# Side-chain changes in a minibinder against LptE

The target was the LPS-assembly lipoprotein LptE from Marinomonas.

Target sequence: MLAFFNNTTRSLFLAFIALSVTACGFQLRGQAEIPQALKTITLTSEAKSNTFNTSLRIALTRAGITVVDAKDAADDVLELKVNAITTADTVLARNSSNDITQIERRMRTSYFIRQDDGKSLYGPRTVSTSKTLSNQNSEESTKAAYNKSKEEEMSEELANQLIYDLGYAPIK

Starting binder sequence: QDIKDLSPDARFDILQEYHMRRAAEYGFPAEYFANADRNSEEEKEEMRQVIERIRREMVAELGPDFSEDELEEQRQMMLAFV

Predicted structure:
């Protein structure tokens, strides 16, 4: 009896292991659960950065959040209101000529979740990202290109932090 | 828990909570800031004055525990609401 189940039992066991590995790695890890009330929202962004606003819309879409125009929104659709980005720099290093070579840059924004009538359900919530920026003593055009690239990276990181934080909103 | 051992973000959250509490005591609850984009220019100017008042209170009460740069960063965040 036991000896005669080897091939069929082995195939089922391997299929179960493969399904278990796929299921474990597919959906459940590293993904914040977005509250049901936030699966469809309107968006108002006071951030003046196109890079940030684009990254924010991409991050919302990846999280399964649908952004609708306020004109098309049902009465109970909530609004994500995002404020202007603030930036703070701290000098980290200088060379022997006293030129700044590295800074720490921190970007912050905050958001509210509000009803159409302006009632705030949640917020202000602050999210941030920081990065060490080297090459601050480079030729001006090289420095500007470097800093712009880092601003784009930080804008994406900030948008992702905002979406991560939304997963913990006490709304439903 | 020692405040100086907290992360920069946790320290900022303390400042933000202080500000929001004081603003509410002055008659400016969270809904006021949530709707800053809909406020009149006169209301925005009132809020700027409240932000400056709260900054002076923060310097007086929290200055030993927070750097000037930290207090200024929080002030700039509140001005960005306006």
């Amino acid at each position: 009896m036991l000896a005669f189940f080897n091939n069929t039992t082995r195939s089922l066991f391997l299929a179960f292991i493969a399904l278990s590995v796929t299921a474990c790695g597919f959906q459940l890890r590293g993904q914040a659960e977005i509250p049901q009330a936030l699966k469809t929202i309107t968006l108002t962004s006071e951030a003046k950065s196109n890079t940030f606003n684009t990254s924010l819309r991409i991050a919302l879409t990846r999280a399964g959040i649908t952004v609708v125009d306020a004109k098309d929104a049902a009465d109970d659709v909530l609004e994500l209101k995002v404020n202007a980005i603030t930036t703070a720099d701290t000098v980290l290093a200088r060379n022997s000529s006293n030129d700044i070579t590295q800074i720490e840059r921190r970007m912050r924004t905050s958001y509210f979740i509000r009803q159409d009538d302006g009632k705030s359900l949640y917020g202000p919530r602050t999210v941030s990202t920081s990065k060490t920026l080297s090459n601050q003593n480079s030729e001006e055009s090289t420095k500007a290109a470097y800093n712009k690239s880092k601003e784009e990276e930080m804008s994406e990181e900030l948008a992702n932090q905002l979406i991560y934080d939304l997963g913990y909103a006490p709304i439903k | 828990q020692d405040i100086k051992d907290l992360s920069p973000d946790a320290r900022f959250d303390i400042l933000q909570e202080y500000h929001m509490r004081r603003a509410a005591e002055y008659g400016f609850p969270a809904e006021y800031f949530a709707n800053a984009d809909r406020n009149s220019e006169e209301e925005k100017e009132e809020m700027r004055q409240v932000i400056e008042r709260i900054r002076r209170e923060m310097v007086a009460e929290l200055g030993p525990d927070f750097s000037e740069d930290e207090l200024e960063e929080q002030r700039q965040m509140m001005l960005a609401f306006v």

Every structure and every effect on binding described here is a computational prediction, and none was measured.

## 1. Aspartate 37 to tryptophan

Changing aspartate 37 to tryptophan, in binder helix 2, had a strongly negative predicted effect. Asp37 had formed a salt bridge with target Arg114 and rested against target Lys81, near the like charge of target Glu46. The mutant could not be placed reliably on the target, so its contacts were unknown. Lost charge and added bulk may both have contributed.

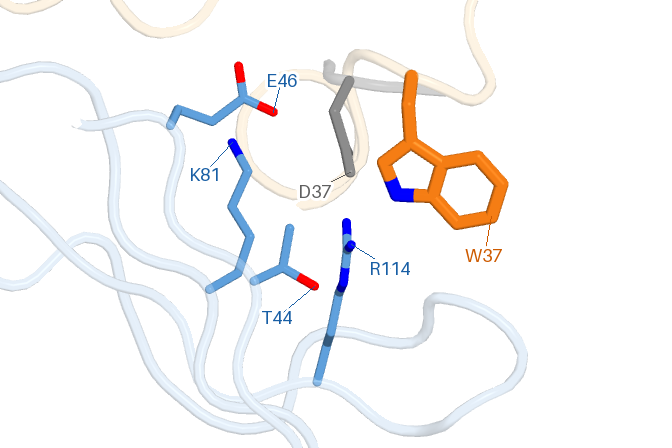
Aspartate 37 (gray) to tryptophan (orange), overlaid on the earlier pose, with target Thr44, Glu46, Lys81 and Arg114 in blue. These views use one predicted model apiece and draw its polar contacts as dashes; a bond that most other predictions lack is treated as absent in the text.

## 2. Methionine 20 to leucine

Methionine 20 to leucine, in binder helix 1, was predicted to be harmless but no improvement. Both side chains lay against target Pro124, suggesting that either nonpolar group could cover the proline ring. The starting design remained the running best.

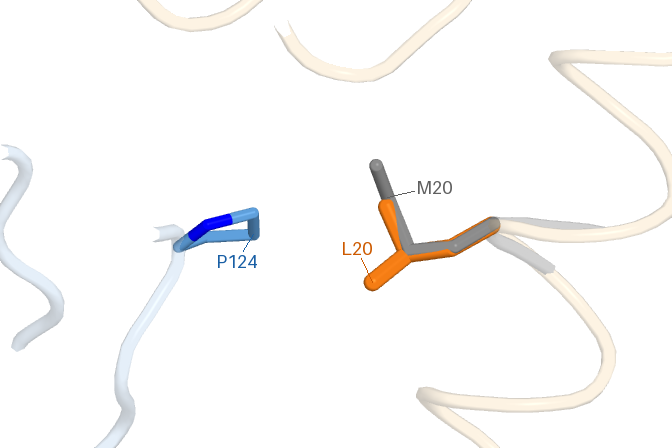
Methionine 20 to leucine, beside target Pro124.

## 3. Glutamate 73 to isoleucine

With glutamate 73 changed to isoleucine in binder helix 4, computed binding went down sharply. Glu73 had touched target Ala88 and formed salt bridges with target Arg106 and Arg108. Isoleucine kept only the Ala88 contact. Binder Asp9 picked up a bridge to Arg106, but this apparently could not make up for removing an acid from a basic patch.

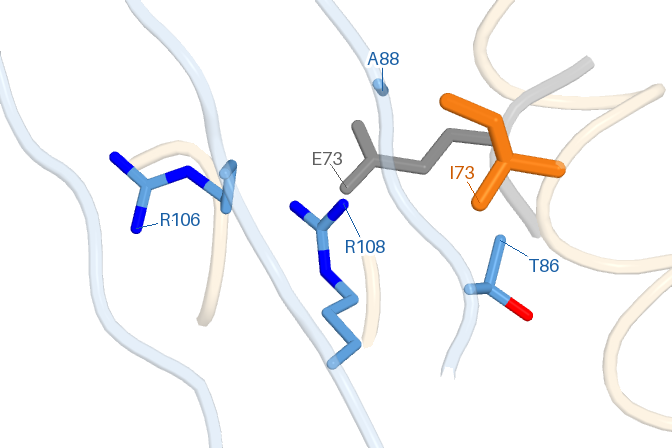
Glutamate 73 to isoleucine, with target Thr86, Ala88, Arg106 and Arg108.

## 4. Proline 8 to tyrosine, aspartate 37 to serine

The mutant combining proline 8 to tyrosine and aspartate 37 to serine scored far below the running best. Binder Pro8, in helix 1, had only grazed target Arg106 and Arg108, while Asp37 had paired with target Arg114. No dependable binding arrangement emerged. Serine cannot form that salt bridge, but its effect could not be separated from the tyrosine's.

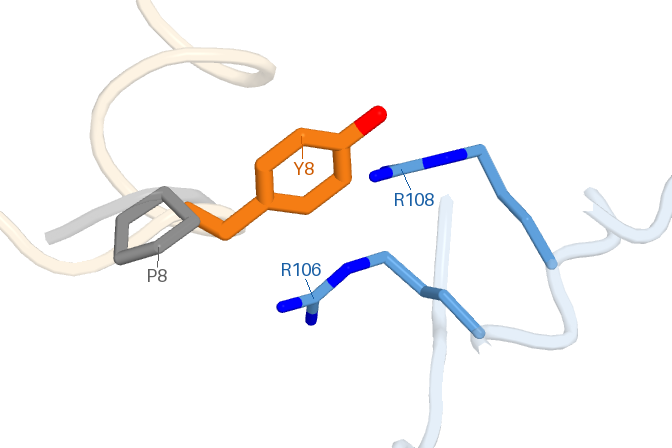
Proline 8 to tyrosine, near target Arg106 and Arg108.

## 5. Asparagine 39 to leucine

Asparagine 39 to leucine, in a binder loop, was predicted to be helpful, and this mutant became the running best. Neither residue made a consistent contact with the target. Elsewhere, binder Arg38 lost its hydrogen bond to the backbone of target Asp116, and binder Glu73 lost its bridge to target Arg106. The contacts did not explain the gain.

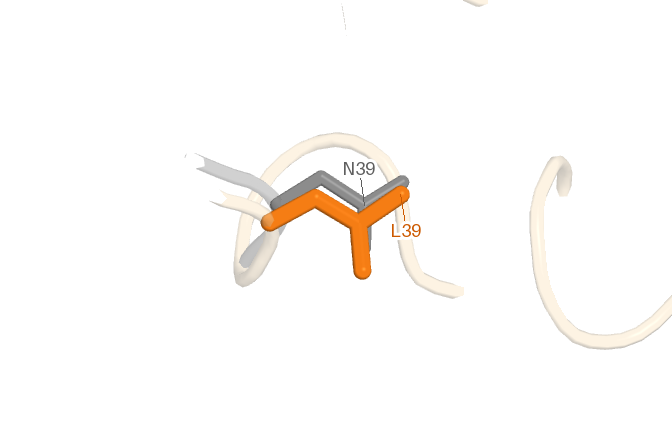
Asparagine 39 to leucine, with no target residue near enough to draw.

## 6. Asparagine 35 to aspartate, arginine 38 to lysine

Two changes in binder helix 2, asparagine 35 to aspartate and arginine 38 to lysine, sent computed binding far down. Asn35 had hydrogen-bonded to target Arg114 and the backbone of target Gly118. Asp35 gave up Gly118 and formed a salt bridge with Arg114, which binder Asp37 left for target Lys81. Lys38 lacked the arginine's bridge to target Glu79. These conservative changes thus rearranged a polar network, though neither could be blamed alone.

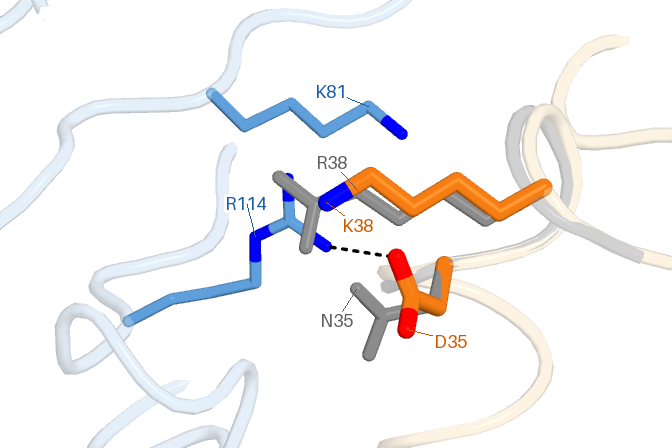
Asparagine 35 to aspartate and arginine 38 to lysine, with target Lys81 and Arg114.

## 7. Phenylalanine 33 to tyrosine, phenylalanine 81 to leucine

Phenylalanine 33 to tyrosine with phenylalanine 81 to leucine scored about level with the running best, and neither was kept. In binder helix 2, Tyr33 preserved the contact with target Phe112. In helix 4, Leu81 still met target Asn83 but no longer reached Ser110 or Pro124. New contacts, including those from binder Gln16 and Met77 to target Thr126, may have offset the losses.

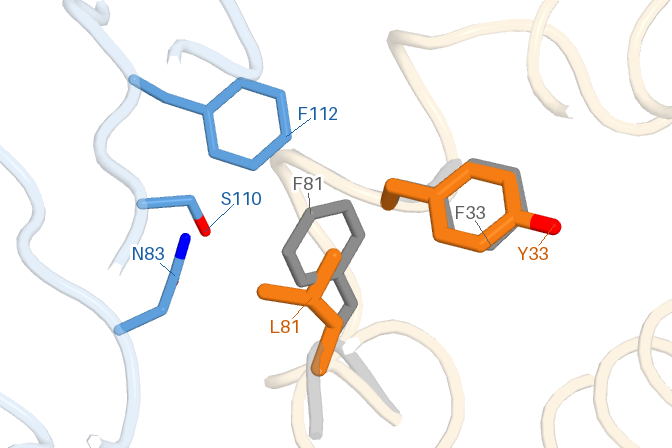
Phenylalanine 81 to leucine and phenylalanine 33 to tyrosine, with target Asn83, Ser110 and Phe112.

## 8. Alanine 80 to glutamine

Alanine 80 to glutamine, in binder helix 4, was predicted to be very harmful. Alanine had brushed target Ala84 and Thr86. Glutamine sat more fully against Ala84, while binder Asp37 lost its packing against target Lys81. A longer polar side chain may fit poorly here, but contacts were also gained elsewhere, and the size of the drop remained unexplained.

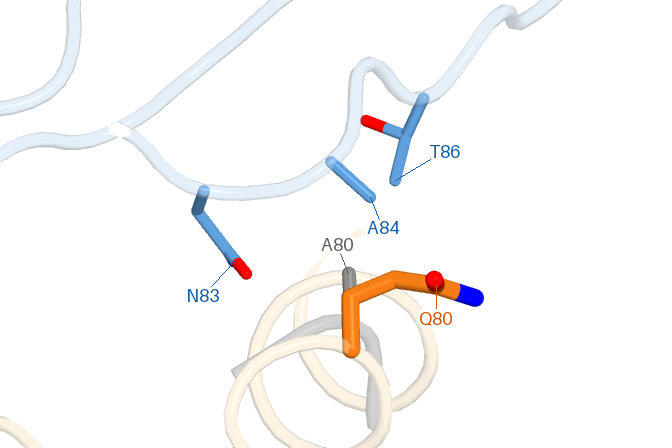
Alanine 80 to glutamine, with target Asn83, Ala84 and Thr86.

## 9. Glutamate 31 to histidine, aspartate 37 to glutamine

For glutamate 31 to histidine plus aspartate 37 to glutamine, both in binder helix 2, the predicted effect was strongly negative. His31 only skimmed target Ser120, where glutamate had packed. Gln37 lost the salt bridge to target Arg114, and neighbouring binder Arg38 lost its bridge to target Glu79. As with tryptophan and serine, the result suggested a need for the acid at position 37, though the histidine could have contributed.

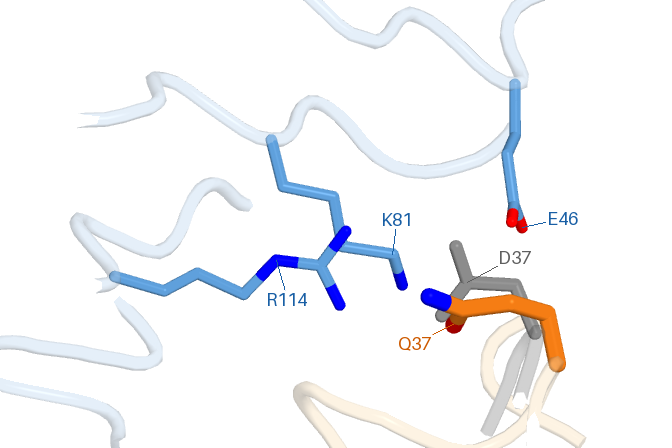
Aspartate 37 to glutamine, with target Glu46, Lys81 and Arg114.

## 10. Glutamine 16 to tyrosine, glutamate 73 to aspartate

Changing glutamine 16 to tyrosine and glutamate 73 to aspartate put the mutant far below the running best. In binder helix 1, Tyr16 settled against target Pro124, which glutamine had hardly reached. Binder Asp73 kept the negative charge but lost the bridge to target Arg108. Together with the isoleucine mutant, this suggested that position 73 needs both charge and reach, although a cost from Tyr16 could not be excluded.

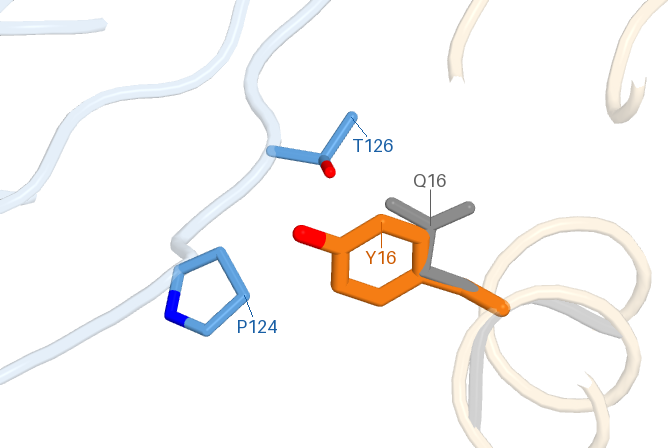
Glutamine 16 to tyrosine, with target Pro124 and Thr126.

## 11. Phenylalanine 12 to glutamate

After phenylalanine 12 was changed to glutamate in binder helix 1, computed binding fell steeply. The ring had lain against target Arg108 and Thr126. Glu12 made a salt bridge with Arg108 but left Thr126, and binder Asp9 lost both its bridge to Arg108 and its hydrogen bond to target Ser128. The new acid seemed to compete with an existing one while sacrificing aromatic packing.

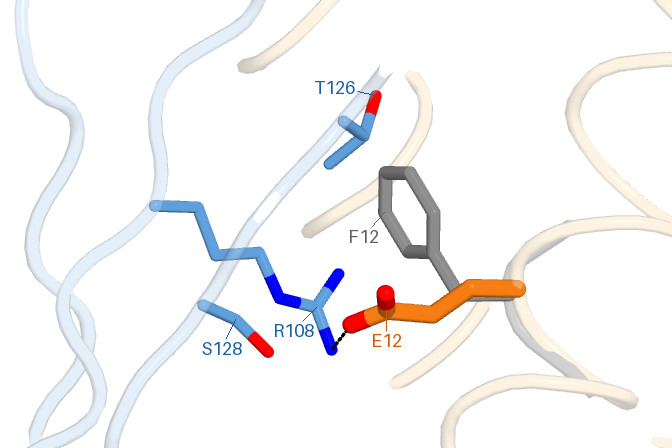
Phenylalanine 12 to glutamate, with target Arg108, Thr126 and Ser128.

## 12. Aspartate 9 to asparagine

Aspartate 9 to asparagine, in binder helix 1, was predicted to be severely harmful. Asp9 had bridged to target Arg106 and Arg108 and hydrogen-bonded to target Ser128. In the mutant the binder shifted position, and Asn9 lay against target Thr44 instead. Because the two side chains are similar in size, the charge was probably what had anchored this helix.

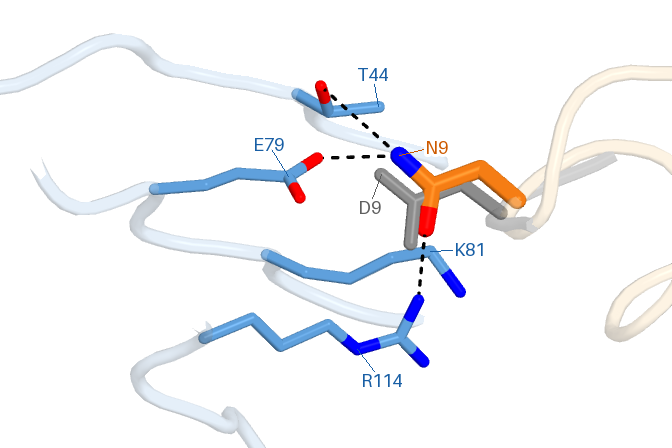
Aspartate 9 to asparagine, overlaid on the mutant's pose, with target Thr44, Glu79, Lys81 and Arg114.

## 13. Asparagine 35 to phenylalanine

The mutant with asparagine 35 changed to phenylalanine scored below the running best. Binder Phe35 still touched target Gly118 but could not hydrogen-bond to its backbone or to target Arg114. Packing alone appeared insufficient. Phenylalanine and the earlier aspartate both lack the amide's hydrogen-bond donor, which may be what suits this target loop.

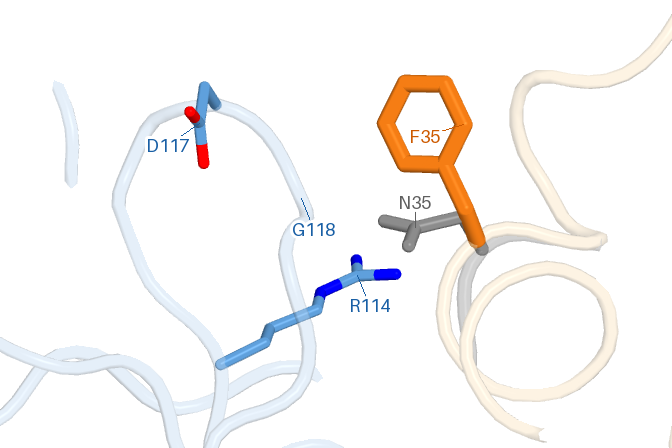
Asparagine 35 to phenylalanine, with target Arg114, Asp117 and Gly118.

## 14. Arginine 55 to tyrosine, glutamine 76 to arginine

Arginine 55 to tyrosine with glutamine 76 to arginine had a positive predicted effect, and both joined Leu39 in the running best. Position 55, in binder helix 3, had no stable target contact before or after. In helix 4, Gln76 had lightly touched target Thr86, and Arg76 extended that faint contact to target Thr87 and Ala88. Binder Gln16 gained a hydrogen bond to target Thr126. These small differences did not show which change was responsible.

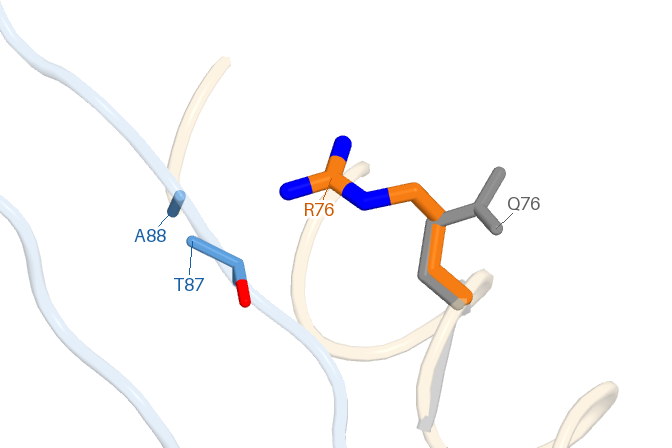
Glutamine 76 to arginine, with target Thr87 and Ala88.

## 15. Methionine 20 to isoleucine, phenylalanine 33 to methionine

With methionine 20 changed to isoleucine and phenylalanine 33 to methionine, computed binding went down by a large margin. Binder position 20 still met target Pro124, and position 33 still met target Phe112, so the contacts offered no clear cause. A beta-branched residue in a helix or the loss of aromatic pairing might have mattered, but neither was tested alone.

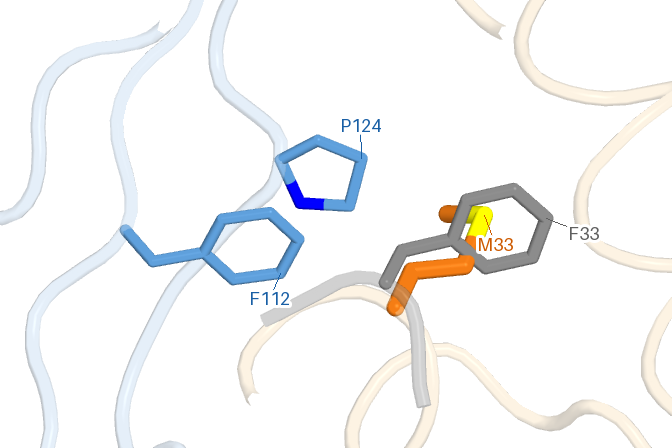
Phenylalanine 33 to methionine, with target Phe112 and Pro124.

## 16. Phenylalanine 81 to methionine

Phenylalanine 81 to methionine, in binder helix 4, scored above the running best and was kept. Met81 retained the contacts with target Asn83 and Pro124 and exchanged target Ser110 for Phe112. Its flexible chain may have fitted this surface more closely. Merely reaching Phe112 was probably not the whole reason, since Phe81 had also done so in the starting design and the previous mutant.

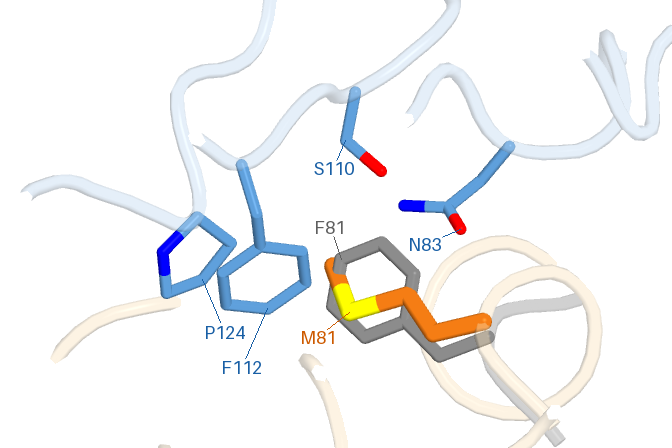
Phenylalanine 81 to methionine, with target Asn83, Ser110, Phe112 and Pro124.

## The resulting design

The best design carried asparagine 39 to leucine, arginine 55 to tyrosine, glutamine 76 to arginine and phenylalanine 81 to methionine. It scored far above the start, and its interface was predicted with confidence.

Final binder sequence: QDIKDLSPDARFDILQEYHMRRAAEYGFPAEYFANADRLSEEEKEEMRQVIERIYREMVAELGPDFSEDELEEQRRMMLAMV

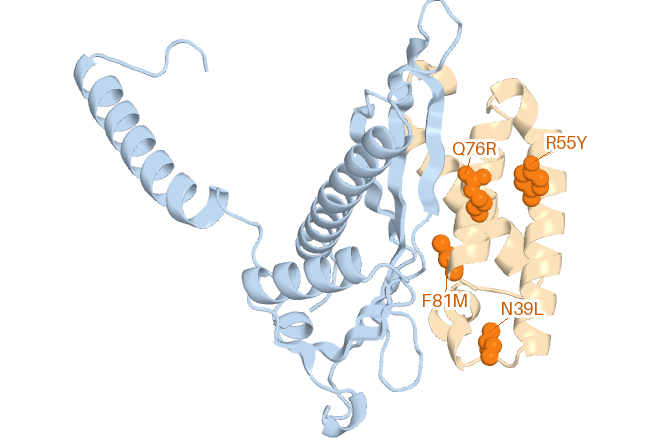
The whole final complex, with the target pale blue, the binder pale orange and the changed side chains as orange spheres.

## What this target wants from a binder

At the target's basic patch, Arg106 and Arg108, the predictions favored binder Asp9, a full-length glutamate at 73 and aromatic Phe12. Around target Arg114, Gly118 and Glu79, they favored the binder's polar network of Asn35, Asp37 and Arg38.

Over target Phe112 and Pro124, they favored largely nonpolar side chains: methionine or leucine at binder position 20, methionine at 81 and, less certainly, an aromatic at 33. Alanine was preferred to glutamine at 80. Binder Leu39 and the Tyr55 and Arg76 pair were favored despite little or no direct contact.

The predictions argued against neutralizing the acids at binder positions 9, 37 and 73, replacing the amide at 35, or adding an acid beside a target arginine that already had a partner.